The target is a lipoprotein from a Rhodocyclaceae bacterium.

Target sequence: MNRTAFRHLLTVGLVALAASCATPPPPPPPPPPKEKPAPPPPPRKVEKPKAKRINVANECRFKNVTGYNGDAKLDVAESKVRHFQARVDIPRRGHCRFEDKDFKQVRYAPHVELASANGCKIRMWEQGRKFTVAFADCNRHCSGSAADYLWPILMDKPTGKCD

Starting design, a 91-residue minibinder with three helices: GEDAMTVEELRFALALIKQLKGKADREIIAELLEELSESVKGSFKRLKDAHAELGPYLDEDDPVAKAIASDMERAHDLLGSVDDELDEVRR

Co-folded model of the target and the binder:
């Protein structure tokens, strides 16, 4: 089944089944009447691009209710990654392993980026009190189908806890 | 180009496929779930790419950042649900 036929079948099926149901989904609510709010100006300022040097050192474990679990160890000094490793296990889907020996740092600002010869990219940035580690195109560092389920690692800088 | 289905449309598609259980052949249901899984994976990947591209420039509280994070979470949960159904059908 090609992707165009699949999308047409789903679209037709959605319309036909919705028409067969006793109750179509409710329409979106009408736009509210213009209220007289005194909306405060947005409280937050747009931050400059992250030109600051990044200094983050952390080691953490994470686990969610579906059994998605792992650990990470990170040492970034003056925007240079001195150490990074991570392990992620995704029940019934596989696991992923990231070790700094397989990566070269290709960007230092405004965010950190590591790249492997296999095309995996790891991007790291600060965002408020959080430090984020995101993965792109990392299937060659994972078993099974785990790469399709891979989620960013979110580190809370004050507590050192990860999600 | 072709418009991608929203995460909400993909979630509704799962509900419709589940209503075919007991009415359609298990192999047909499995094929539909496989196609849906691929669509959800594509949506999740596009959201992850947007998150990584825009995240360094947005406050965590920015409405765009919140919308991306919310949709990314829903796509991830949906992918799990679709693939759990597929595993069940193949049992």
């Amino acid at each position: 089944m090609n992707r165009t036929a699949f999308r047409h079948l789903l679209t037709v099926g959605l319309v036909a089944l919705a028409a067969s149901c006793a109750t179509p989904p409710p329409p979106p609510p009408p736009p509210p009447p213009k209220e007289k709010p005194a909306p405060p100006p947005p409280p937050r300022k747009v931050e400059k691009p992250k030109a600051k040097r990044i200094n983050v050192a952390n080691e953490c474990r994470f686990k969610n209710v579906t059994g998605y679990n792992g650990d990470a160890k990170l040492d970034v000094a003056e925007s240079k990654v001195r150490h990074f490793q991570a392990r992620v296990d995704i029940p019934r889907r596989g696991h992923c392993r990231f070790e700094d020996k397989d990566f070269k740092q290709v960007r230092y600002a405004p965010h950190v980026e590591l790249a492997s010869a296999n095309g995996c990219k790891i991007r790291m940035w600060e965002q408020g009190r959080k430090f984020t580690v995101a993965f792109a195109d990392c299937n060659r560092h994972c078993s099974g189908s785990a790469a399709d389920y891979l989620w960013p690692i979110l580190m809370d800088k004050p507590t050192g806890k990860c999600d | 180009g072709e418009d991608a289905m929203t995460v909400e449309e993909l979630r509704f598609a799962l509900a419709l496929i589940k209503q075919l259980k007991g009415k359609a052949d298990r192999e047909i249901i499995a094929e539909l779930l496989e196609e849906l899984s691929e669509s959800v994976k594509g949506s999740f990947k596009r959201l992850k790419d947007a998150h990584a591209e825009l995240g360094p420039y947005l406050d965590e509280d920015d409405p765009v950042a919140k919308a991306i994070a919310s949709d990314m979470e829903r796509a991830h949960d949906l992918l799990g649900s679709v693939d759990d159904e597929l595993d069940e059908v193949r049992r």

The target site includes the rings of H111, W125, Y149, W151 and P152, the charged R93, R123, D137 and D148, and an N-terminal helix bearing F6, R7, L10 and L14. Every binding verdict here comes from scoring a predicted structure's interface, and nothing is measured. Each mutant is made from and compared with the best design so far, called the template.

## Mutant 1: D3Y and P56R

The binder's D3 makes a backbone hydrogen bond to target R7, while P56, in helix 2, rests against target H111 and W125. Replacing both is predicted to weaken binding greatly. Y3 keeps its bond and R56 adds one to target H111, but binder E53 loses its salt bridge to target R123. Arginine may be unwelcome near that positive charge, or proline may set a useful backbone shape.

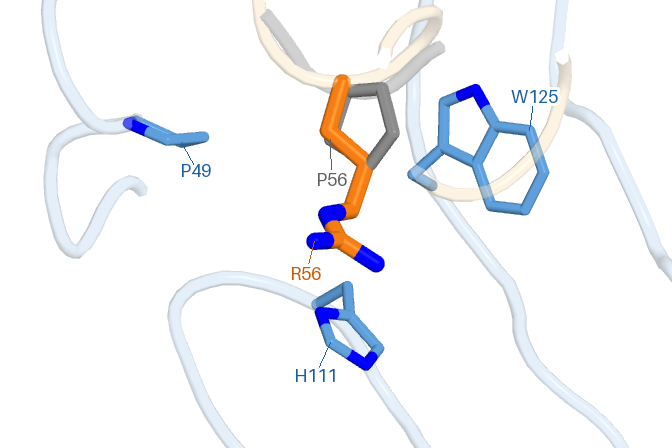
P56R, with the old side chain gray, the new one orange, and target P49, H111 and W125 blue. The close-ups each come from a single predicted structure, whose polar contacts are dashed; only those that persist from model to model count as bonds in the text.

## Mutant 2: E35T and K41R

In helix 2, E35 touches target M1 and F6, and K41 forms a salt bridge with target D148. Predicted binding is essentially unchanged. T35 meets target L10 instead, while R41 keeps the bridge, as expected with the charge conserved, and hydrogen-bonds to target Y149.

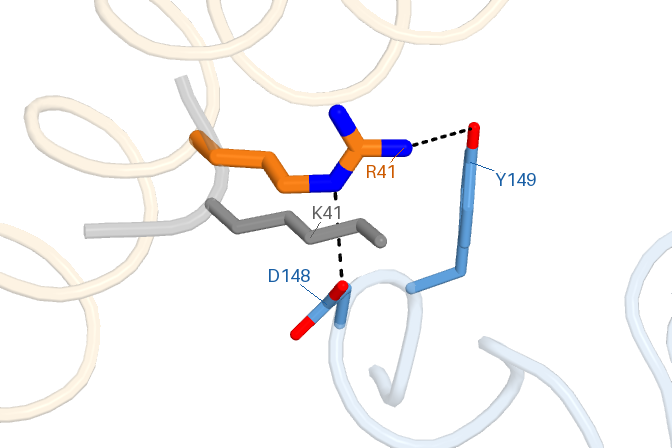
K41R beside target D148 and Y149.

## Mutant 3: E2P and A13L

The binder's E2 hydrogen-bonds to target T4, and A13, in helix 1, grazes target L10 and L14. This mutant scores about level with the template. Proline gives up the bond and leucine settles against target L10, so the effects may be small or may cancel.

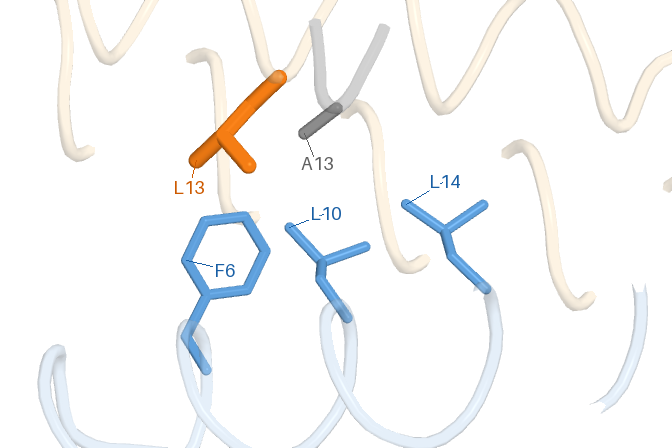
A13L near target F6, L10 and L14.

## Mutant 4: S39F and D59S

S39, in helix 2, brushes target F6, and loop residue D59 lies near the similarly charged target E47. The calculation shows no real preference. F39 lies against target F6 and serine removes the like-charge pairing, but these sensible-looking changes bring no evident gain.

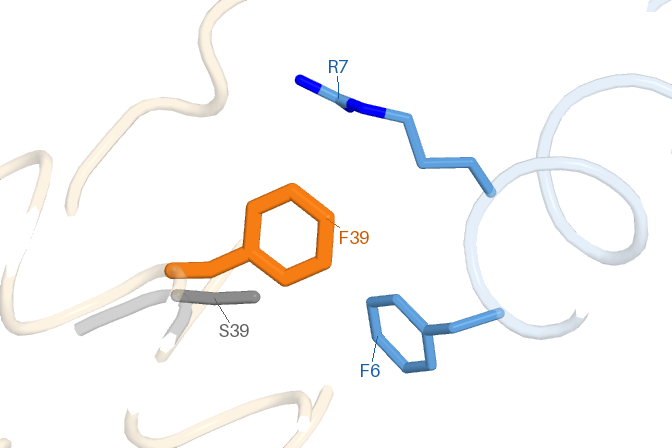
S39F beside target F6 and R7.

## Mutant 5: L16A and E73R

L16, in helix 1, contacts target L14, and E73, in helix 3, contacts target W151. Predicted binding hardly moves. A16 loses its contact, suggesting that it contributes little, and R73 still meets target W151 despite the reversed charge.

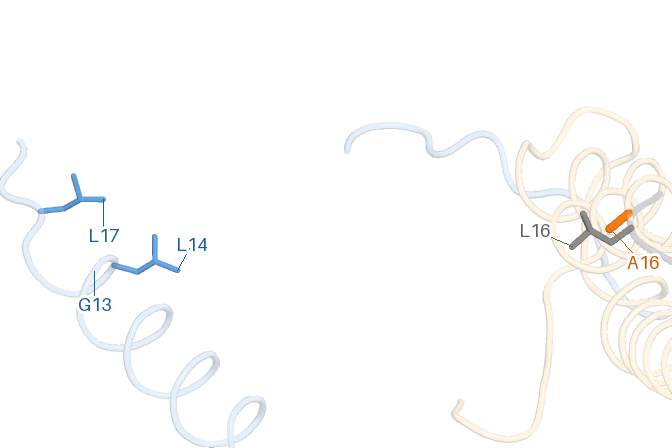
L16A with target G13, L14 and L17.

## Mutant 6: E60D and H76R

Loop residue E60 touches target Q127. H76, in helix 3, lies against target Y149 and W151 and hydrogen-bonds to the former's backbone. The substitutions are predicted to strengthen binding, and this mutant becomes the template.

D60 stays on target Q127, and R76 keeps only target W151. Elsewhere, binder L32 and K41 gain contacts with target F6 and Y149, respectively, and binder D83 forms a salt bridge with target R93, while binder D84 loses one with target R92. The benefit may come from this wider adjustment, and neither substitution can be credited alone.

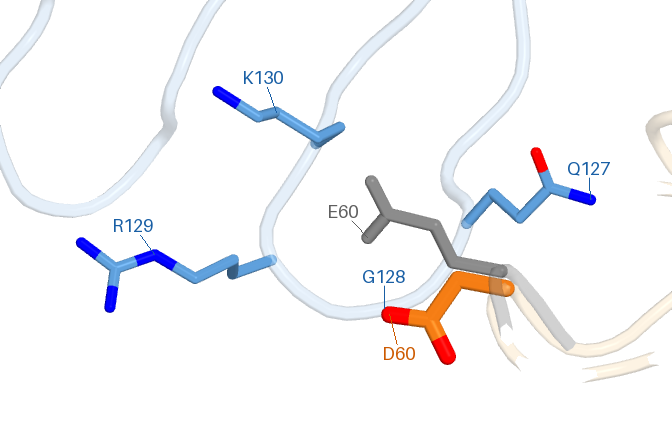
E60D beside target Q127, G128, R129 and K130.

## Mutant 7: F12A and F44V

F12, in helix 1, leans on target L14, and F44, in helix 2, on target W151. With both trimmed, predicted binding is improved, and the pair is carried forward in the new template. The smaller side chains only skim the target, but binder K48 now lies against target W151. Removing a bulky ring may let lysine's hydrocarbon stem reach the tryptophan, although the two substitutions are not tested separately.

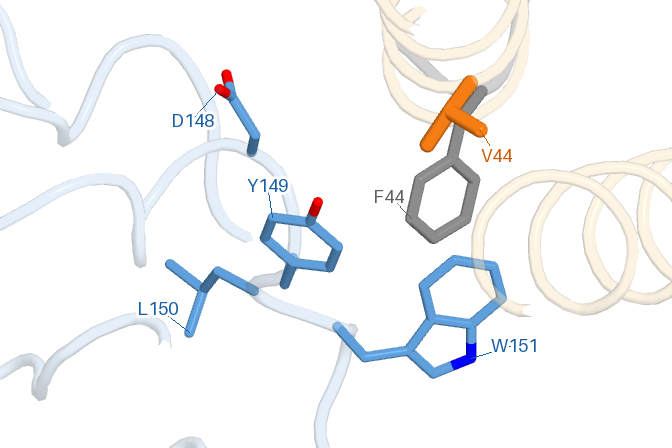
F44V near target D148, Y149, L150 and W151.

## Mutant 8: D3N and L54F

The binder's D3 has its backbone bond to target R7, whereas L54, in helix 2, has no lasting target contact. The result roughly matches the template. Neither new residue engages the target consistently, which suggests that the bond is dispensable.

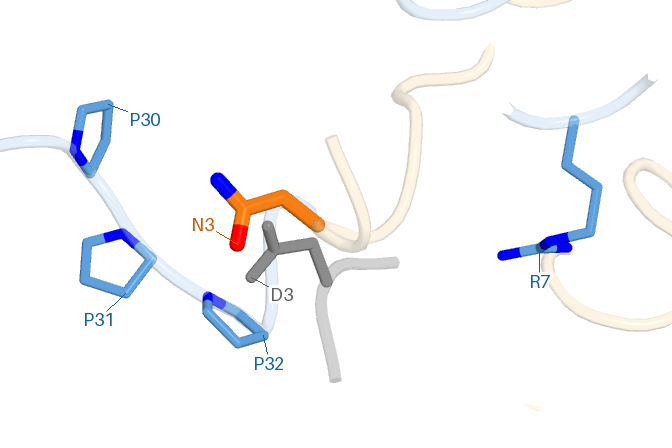
D3N with target R7 and P30 to P32.

## Mutant 9: K41I and R76E

The binder's K41 pairs with target D148 and touches Y149 beside it, while binder R76 rests on target W151. This mutant scores far below the template. I41 still touches target D148 but cannot form a salt bridge, and E76 stays on the tryptophan. Binder positions 41 and 83 both lose their packing against target Y149. Removing two positive charges and adding a negative one probably suits the region around target D148 poorly.

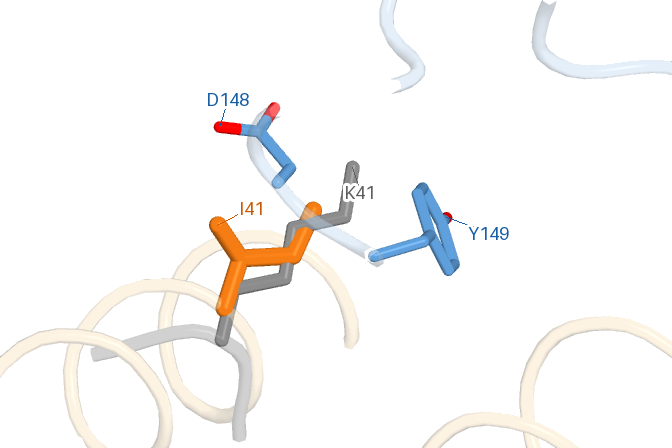
K41I beside target D148 and Y149.

## Mutant 10: L32F and E53Q

In helix 2, L32 lightly touches target F6, and E53 forms a salt bridge with target R123. Predicted binding stays about the same. F32 reaches target M1 and L9, Q53 gives up the bridge, and binder D87 gains one with target R92. Either the lost bridge matters little or the gains offset it.

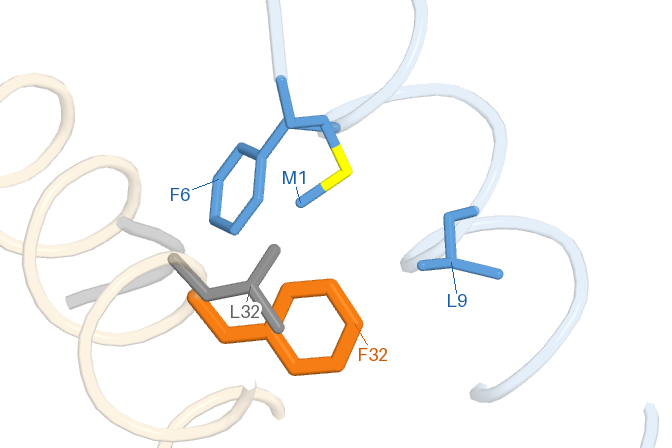
L32F near target M1, F6 and L9.

## Mutant 11: L16I and P56F

In this template, binder L16 has no persistent target contact, while P56 sits against target H111 and W125. The pair is disfavored by the calculation. I16 remains unengaged. F56 keeps proline's partners and adds target P110 and a backbone bond to target Q127, but binder Y57 and D60 lose their respective contacts with those residues. The larger ring seems to gain at its neighbors' expense.

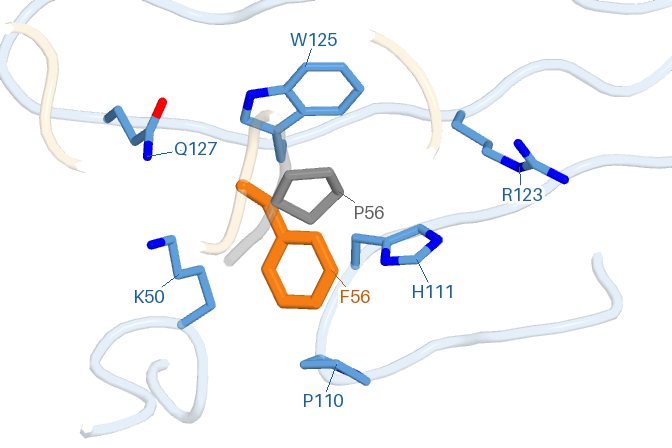
P56F among target P110, H111, W125 and Q127.

## Mutant 12: M72F and L79V

In helix 3, M72 nestles against target W151 and P152, and L79 against target Y149. Predicted binding is sharply reduced. Both replacements keep their partners, but binder V44 takes over from K48 on target W151, and binder D83 loses its packing against target R93. A rigid ring and a shorter branch may fit less well, though the contacts do not fully explain so large a drop.

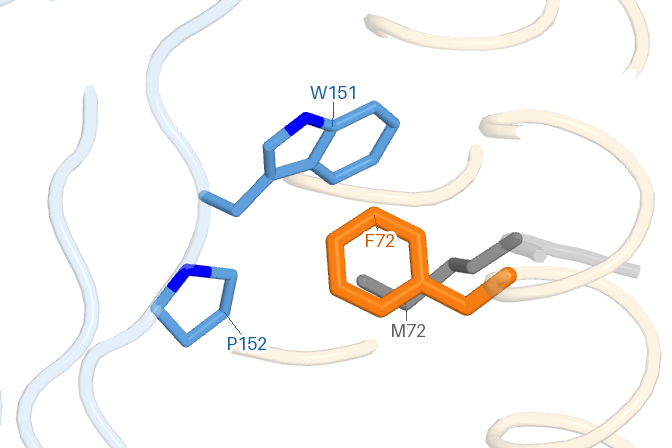
M72F beside target W151 and P152.

## Mutant 13: D3E and K48L

The binder's D3 bonds to target R7, and K48 hydrogen-bonds to the backbone of target L150 while lying along W151. The calculation finds little difference. E3 keeps its backbone bond, and the binder shifts, with L48 against target W151 and P152. Nonpolar contact may compensate for lysine's lost hydrogen bond.

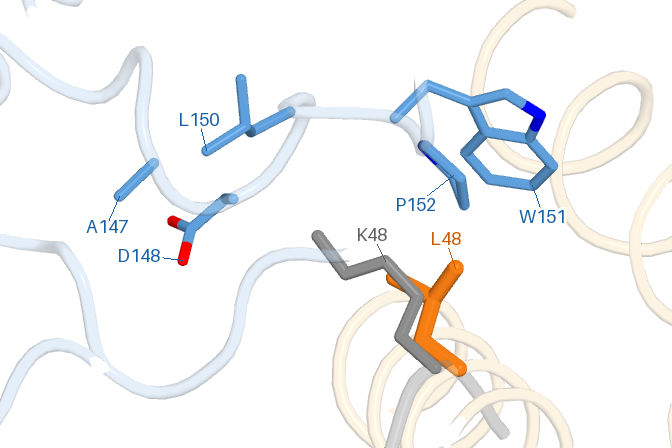
K48L near target L150, W151 and P152.

## Mutant 14: Y57M and M72E

Y57, at the end of helix 2, contacts target P110 and H111, and binder M72 contacts target W151 and P152. These substitutions are predicted to diminish binding severely. The binder moves, M57 meets target V46 instead, and E72 scarcely reaches target P152. Binder K41, K48 and H51 also lose packing on the target's Y149 to P152 stretch. A carboxylate is probably a poor match for that nonpolar surface, and losing the tyrosine may add to the cost.

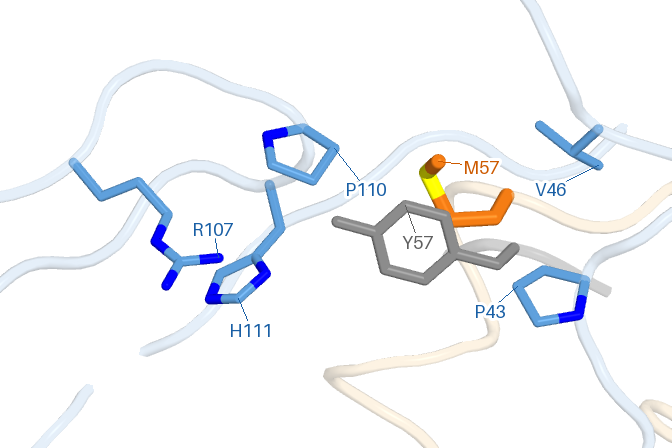
Y57M with target V46, P110 and H111.

## Mutant 15: L54I and A65G

The binder's L54 makes no regular target contact, and A65, in helix 3, just reaches target Q127. Predicted binding is effectively unaltered. Neither replacement holds a contact, consistent with both positions being peripheral to the interface.

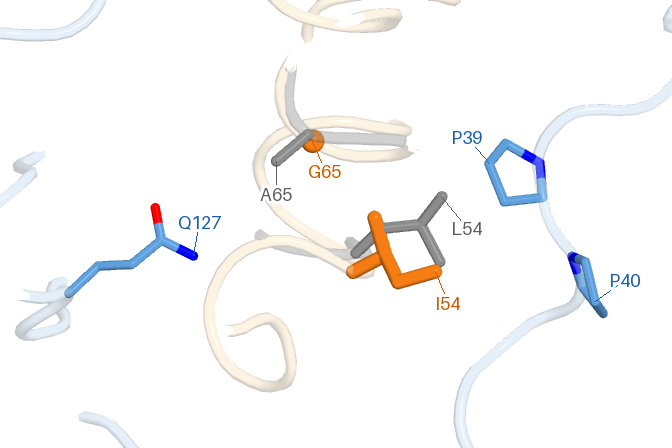
L54I and A65G with target P39, P40 and Q127.

## Mutant 16: A12D and E31A

The binder's A12 grazes target L14, and E31, in helix 2, has no stable target partner. The mutant scores on a par with the template. Neither new residue engages the target, which probably explains why the charge changes are tolerated.

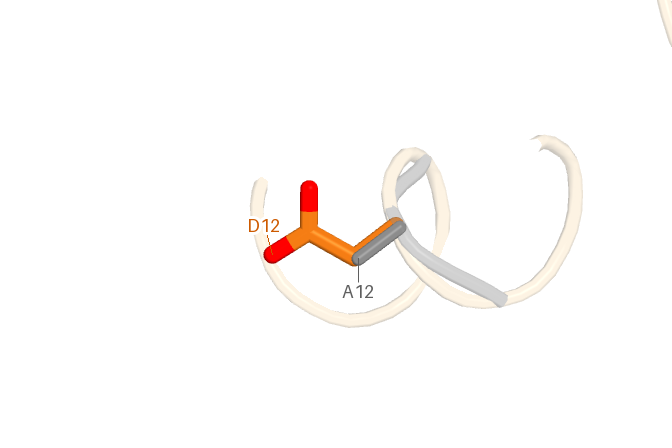
A12D, with the old binder overlaid on the new pose and no target residue near enough to draw.

## Mutant 17: M5Y and M72L

M5, in the binder's N-terminal loop, touches target R7, and M72 spans target W151 and P152. Binding is predicted to weaken. Y5 moves to target L10, while L72 keeps target W151 but loses P152. Branched leucine may fit this patch less well than flexible methionine, though M5Y could also contribute.

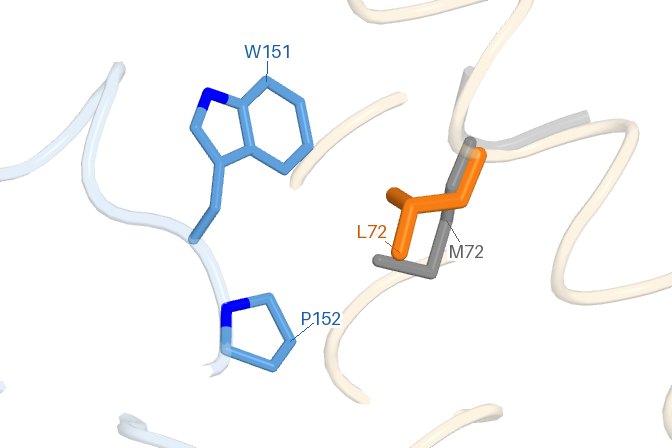
M72L beside target W151 and P152.

## The resulting design

The best design is mutant 7, which carries F12A, F44V, E60D and H76R. It scores above the starting design, and its interface is predicted with confidence.

Final sequence: GEDAMTVEELRAALALIKQLKGKADREIIAELLEELSESVKGSVKRLKDAHAELGPYLDDDDPVAKAIASDMERARDLLGSVDDELDEVRR

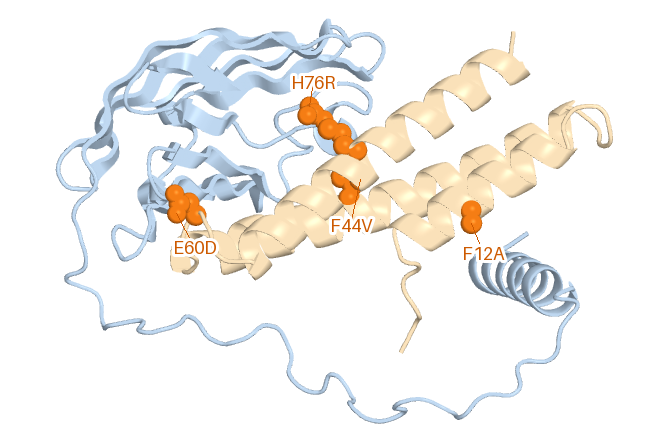
The final complex, with the target pale blue, the binder pale orange, and side chains that differ from the start as orange spheres.

## What the target wants

The predictions favor an interface carried by binder helices 2 and 3. They prefer flexible, nonpolar M72 against target W151 and P152, L79 against target Y149, compact P56 against target H111 and W125, and aromatic Y57 against target P110. They also favor lysine or arginine at binder position 41, opposite target D148. Binder R76 is favored together with D60, and small side chains at 12 and 44 are favored as a pair. Position 48 accepts lysine or leucine, both offering hydrocarbon to target W151.

Because substitutions come in pairs, single-position preferences remain inferences, best supported at binder positions 56 and 72. The predictions argue against large side chains at 56, against phenylalanine, leucine or glutamate at 72, and against removing the positive charges at 41 and 76 together. Extra nonpolar contact with the target's N-terminal helix shows no consistent computed benefit.